# Fitting a nanobody to a bAvd-like domain-containing protein

How can a binder cover a helical surface where greasy side chains lie among polar and charged ones? Burying nonpolar atoms is usually favorable, but a polar group stripped of water needs a new partner, and every side chain must fit the space available.

The target here is a bacterial bAvd-like domain-containing protein, and the binder is a 115-residue nanobody. All structures and effects on binding described below come from computation, not experiment.

Target sequence: MSLDKLQVYTKTSDYMCWLFPITTAFPKAQRFVLAQRIENTVLSIIECIIESNASRQKVPLIRQALTKLEVLQVLMRFAKDQRFVSLKQYEISSQRLAEIGRLLGGWMRQARQHESRSNPHAQSKPLGGQFGNPG

Starting nanobody: QVQLQESGGGLVQPGGSLRLSCAASGSISSFLVTGWYRQPPGKQREWVATINSDGNTHYADSVKGRFAISRDNAKNTVYLQMNDLKPEDTAVYYCNAFSLRQTSWGQGTQVTVSS

Residues are numbered sequentially along each chain, without an antibody numbering scheme. Each variant makes one substitution in the nanobody and is compared with the reference, the best design up to that point. The first reference is the starting design, which has no reliably modelled position on the target.

## D54L

What happens when leucine replaces aspartate at CDR2 position 54?

Result: D54L brings a large predicted gain and becomes the reference. The nanobody now docks in a defined way, with L54 against the target's D4, Y9 and T10. Leucine can cover the tyrosine ring and threonine methyl group, and it removes a negative charge that the target's D4 may have repelled.

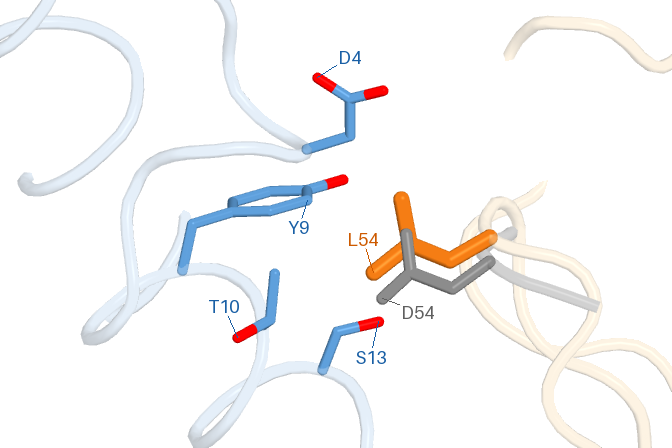
D54L beside target D4, Y9, T10 and S13, with the old side chain gray, the new one orange and target residues blue. Each close-up shows one of several predicted models, with close polar atoms joined by dashes; the text follows the consensus of the predictions, so the two can differ.

## L54Q

How does a neutral, polar glutamine compare at the same position?

Result: L54Q gives a predicted loss. Glutamine still lies against the target's Y9 and T10, and it hydrogen-bonds to D4 where leucine only packed. The new bond probably does not repay the cost of drawing an amide out of water and giving up leucine's nonpolar surface.

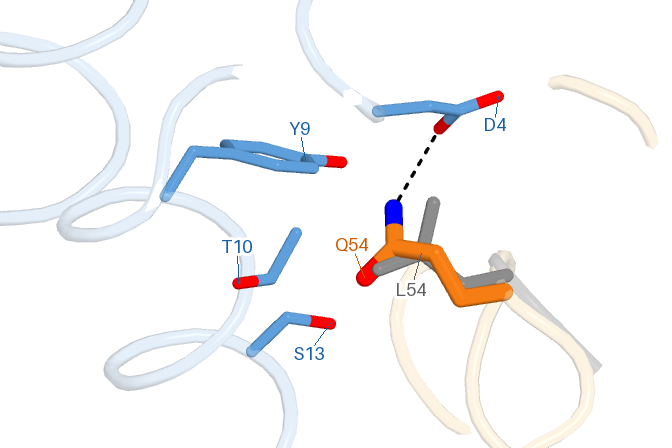
L54Q with target D4, Y9, T10 and S13.

## L54K

What does a positive charge do there?

Result: The predicted loss from L54K is large. Lysine trades leucine's packing for a hydrogen bond to the target's T10, and forms no salt bridge with D4. Nanobody T50, N52 and S53 also lose their hydrogen bonds to the target's C17 backbone, S13 and Y9, respectively. This suggests that the fit at position 54 helps seat the whole loop.

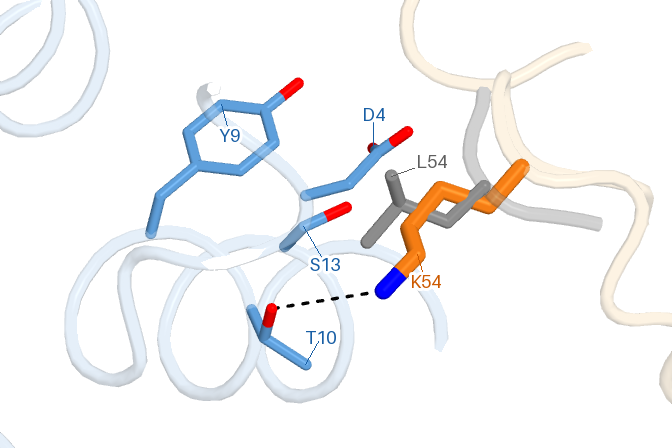
L54K with target D4, Y9, T10 and S13.

## T50Q

How does the interface respond to a longer polar side chain at CDR2 position 50?

Result: T50Q causes a large predicted loss. Threonine hydrogen-bonds to the backbone of the target's C17 and rests against P21, whereas glutamine keeps only the P21 contact. Nanobody V33 also comes away from the target's F20. A short hydroxyl-bearing side chain seems better matched to this close approach to the helix.

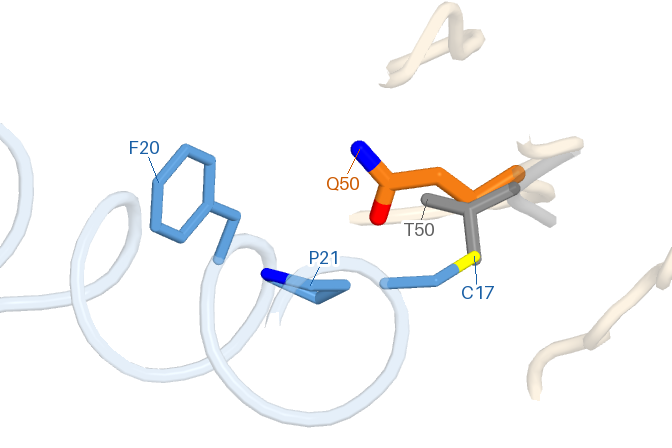
T50Q near target C17, F20 and P21.

## L32N

What follows when CDR1 leucine 32 becomes an asparagine of similar size?

Result: A large predicted loss follows L32N. Leucine packs against the target's M16, and asparagine touches both M16 and L43, but neither side chain is a good partner for an amide. Elsewhere, nanobody T50 exchanges its backbone hydrogen bond and P21 contact for packing on the target's C17, L54 leaves T10, and L100 reaches N40. The polar group probably unsettles a patch suited to hydrocarbon.

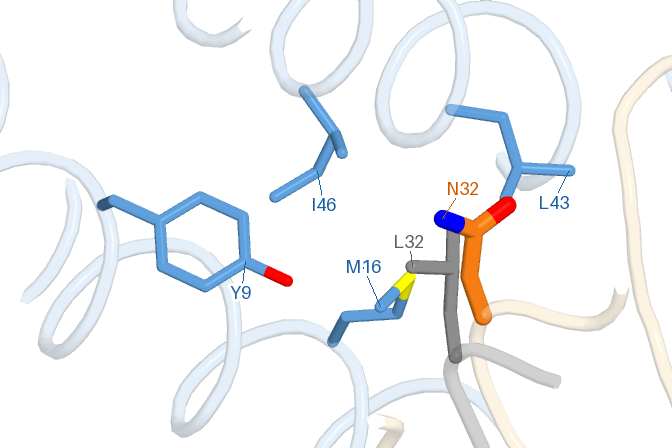
L32N among target Y9, M16, L43 and I46.

## V33F

What does an aromatic ring do in place of CDR1 valine 33?

Result: V33F produces a large predicted loss. Valine nestles against the target's M16, C17 and F20, while the phenylalanine variant cannot be docked with confidence. Both residues are hydrophobic, so the likely problem is a ring too bulky for the space.

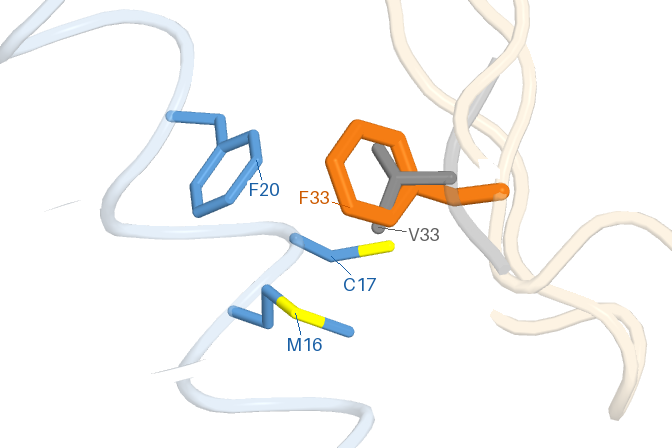
V33F with target M16, C17 and F20.

## H58Y

How does tyrosine compare with histidine at CDR2 position 58?

Result: H58Y earns a predicted gain and joins D54L in the reference. Both residues hydrogen-bond to the target's D14 and pack against C17. Nearby, nanobody T50 now packs on the target's C17 but loses its backbone hydrogen bond and P21 contact. These contacts do not clearly explain the gain, though tyrosine's larger ring may cover the surface better.

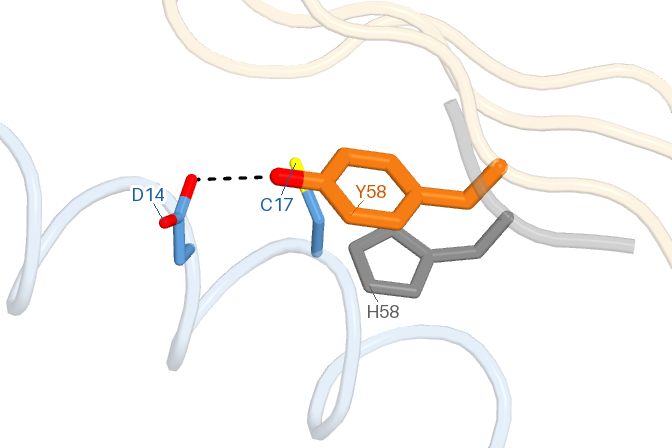
H58Y beside target D14 and C17.

## L100Y

What is the effect of tyrosine at CDR3 position 100?

Result: For L100Y, the outcome is a large predicted loss. Leucine and tyrosine both lie against the target's E47, so the contacts leave the cause unclear. The broad, rigid ring may be harder to accommodate.

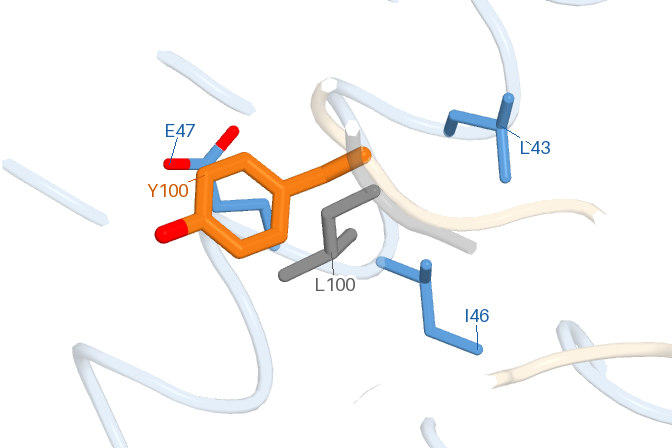
L100Y near target L43, I46 and E47.

## L54D

With Y58 present, what happens if position 54 returns to aspartate?

Result: L54D leads to a large predicted loss. Leucine's packing against the target's D4, Y9 and T10 gives way to a complex with no dependable orientation, as in the starting design. Y58 does not compensate. Aspartate, glutamine and lysine all trail leucine here, which points to a preference for a nonpolar side chain.

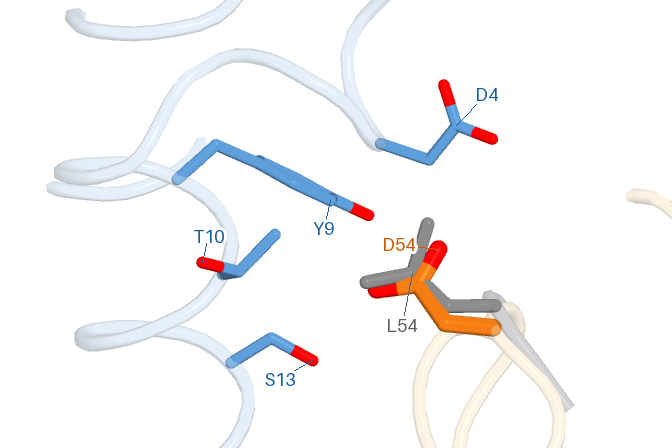
L54D with target D4, Y9, T10 and S13.

## S53F

How does phenylalanine fare in place of CDR2 serine 53?

Result: S53F comes with a large predicted loss. Serine hydrogen-bonds to the target's Y9, while phenylalanine only grazes L3 and Y9. Nanobody L32 shifts from the target's M16 to I46, V33 loses F20, and L54 loses T10. The ring appears to remove a useful polar link while displacing its neighbors.

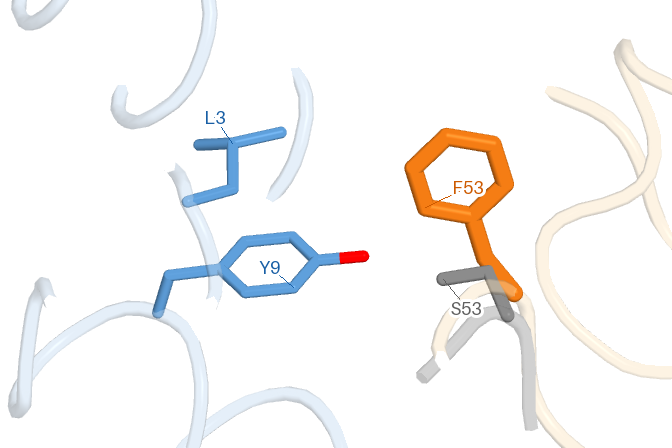
S53F beside target L3 and Y9.

## S99Q

What does lengthening CDR3 serine 99 to glutamine do?

Result: With S99Q, predicted binding is essentially unchanged, and the reference keeps serine. Either residue makes only glancing contact with the target's L43, so this position probably contributes little.

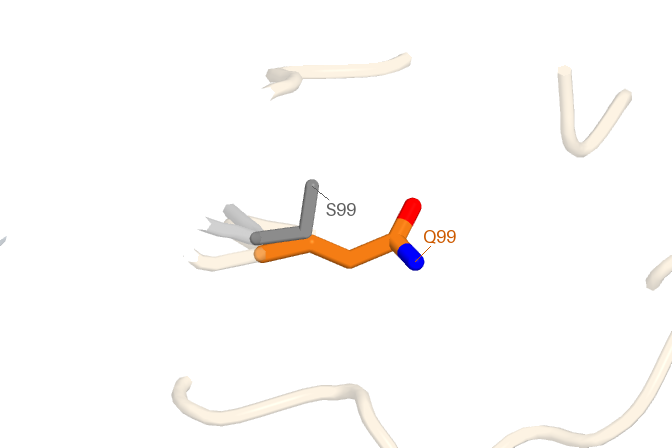
S99Q, with no target residue close enough to be drawn.

## F98V

What happens when CDR3 phenylalanine 98 shrinks to valine?

Result: F98V yields a predicted loss. Phenylalanine packs against the target's F20 and E39, whereas valine touches F20 and L43. Nanobody V33 also loses its contact with the target's F20. The ring likely fills out a hydrophobic cluster that valine covers less well.

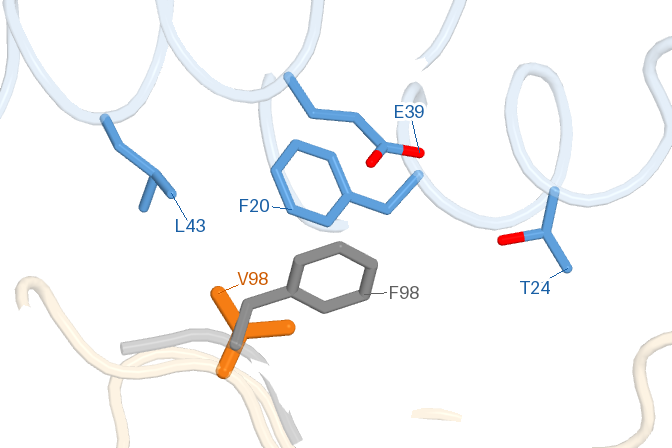
F98V among target F20, T24, E39 and L43.

## R101K

How does lysine compare with arginine at CDR3 position 101?

Result: R101K is about neutral for predicted binding, so arginine stays. Arginine forms a salt bridge with the target's E47, while lysine makes no persistent contact. The bridge apparently adds little, perhaps because water competes well for both charges.

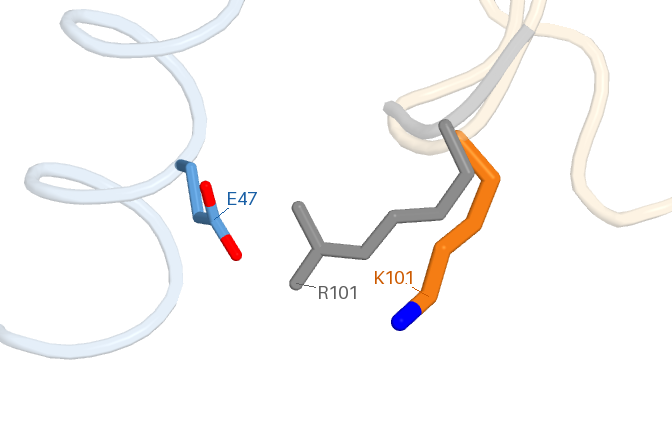
R101K with target E47.

## F98P

What does proline do at position 98?

Result: The nanobody takes a large predicted loss with F98P. Proline keeps phenylalanine's contact with the target's F20 but not the one with E39. Like valine, it lacks the aromatic ring's reach. It also restricts the backbone and removes an amide hydrogen, which may explain why it fares worse than valine.

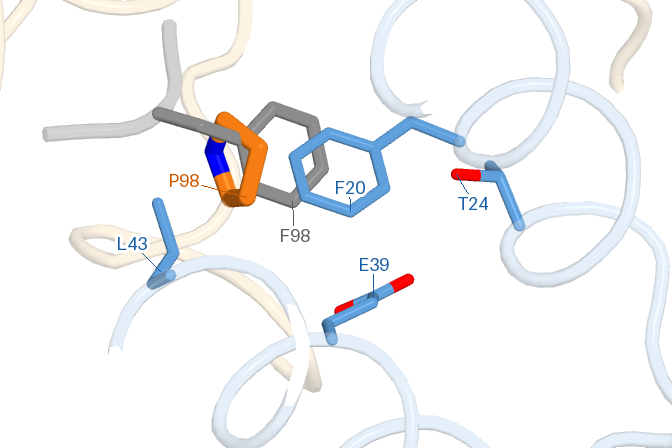
F98P among target F20, T24, E39 and L43.

## S53D

What is the effect of a negative charge at position 53?

Result: S53D delivers a predicted gain and is carried into the reference. Like serine, aspartate hydrogen-bonds to the target's Y9, but it also packs against that residue and bonds to S13. Nanobody N52 gains a hydrogen bond to the target's S13 backbone, and T50 trades its C17 packing for its earlier backbone bond and P21 contact.

The carboxylate probably suits this spot because two target hydroxyls can donate hydrogen bonds to it. The same residue fares poorly one position along, beside the target's acidic D4.

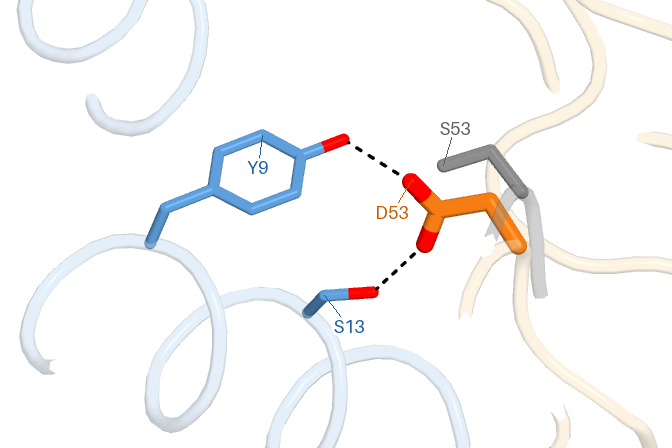
S53D beside target Y9 and S13.

## L100F

How does phenylalanine behave at position 100?

Result: L100F registers a predicted loss. Leucine contacts the target's E47, and phenylalanine extends that to L43, I46 and I50. In CDR2, however, T50 and N52 lose their hydrogen bonds to the target's C17 and S13 backbones, instead packing on C17 and bonding to D14, respectively. Y58 also stops packing on the target's D14. Extra contact at CDR3 may come at the expense of CDR2's fit, and neither aromatic residue tried here matches leucine.

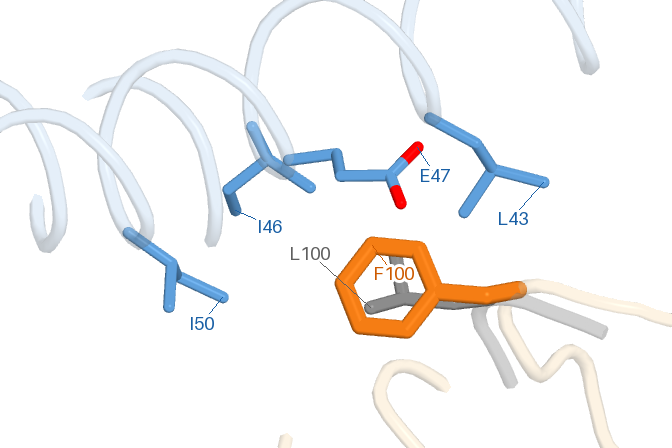
L100F with target L43, I46, E47 and I50.

## The resulting design

The best design overall carries D54L, H58Y and S53D, all in CDR2. It shows a large predicted gain over the start and has a confidently modelled interface.

Final nanobody: QVQLQESGGGLVQPGGSLRLSCAASGSISSFLVTGWYRQPPGKQREWVATINDLGNTYYADSVKGRFAISRDNAKNTVYLQMNDLKPEDTAVYYCNAFSLRQTSWGQGTQVTVSS

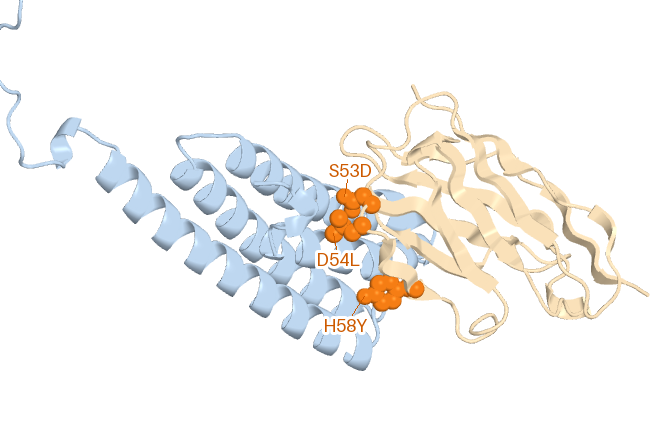
The final complex, with the target pale blue, the nanobody pale orange and the side chains that differ from the start as orange spheres.

## What does this target want from a binder?

The predictions favor a CDR2 that pairs nonpolar packing with well-placed hydrogen bonds. Position 54 does best with leucine against the target's D4, Y9 and T10, and position 53 with aspartate bonding to Y9 and S13. Short, polar T50 and N52 reach the target's helix backbone. Tyrosine suits position 58, where in the final model it bonds to the target's D14 and R96 and packs against D14, C17 and W18.

Around the target's M16 and F20, the models prefer hydrophobic residues of particular sizes: leucine at nanobody position 32, compact valine at 33 and aromatic phenylalanine at 98. Leucine is also preferred at 100. Framework W47 touches the target's P21, and Y37 and W105 touch T24, though these positions are untested. Positions 99 and 101 tolerate the similar residues tried.

The predictions argue against polar or charged residues at 54, asparagine at 32, glutamine at 50, valine or proline at 98, and aromatic rings at 33, 53 or 100. An added contact is not enough for a predicted gain, especially when the substitution disturbs contacts elsewhere.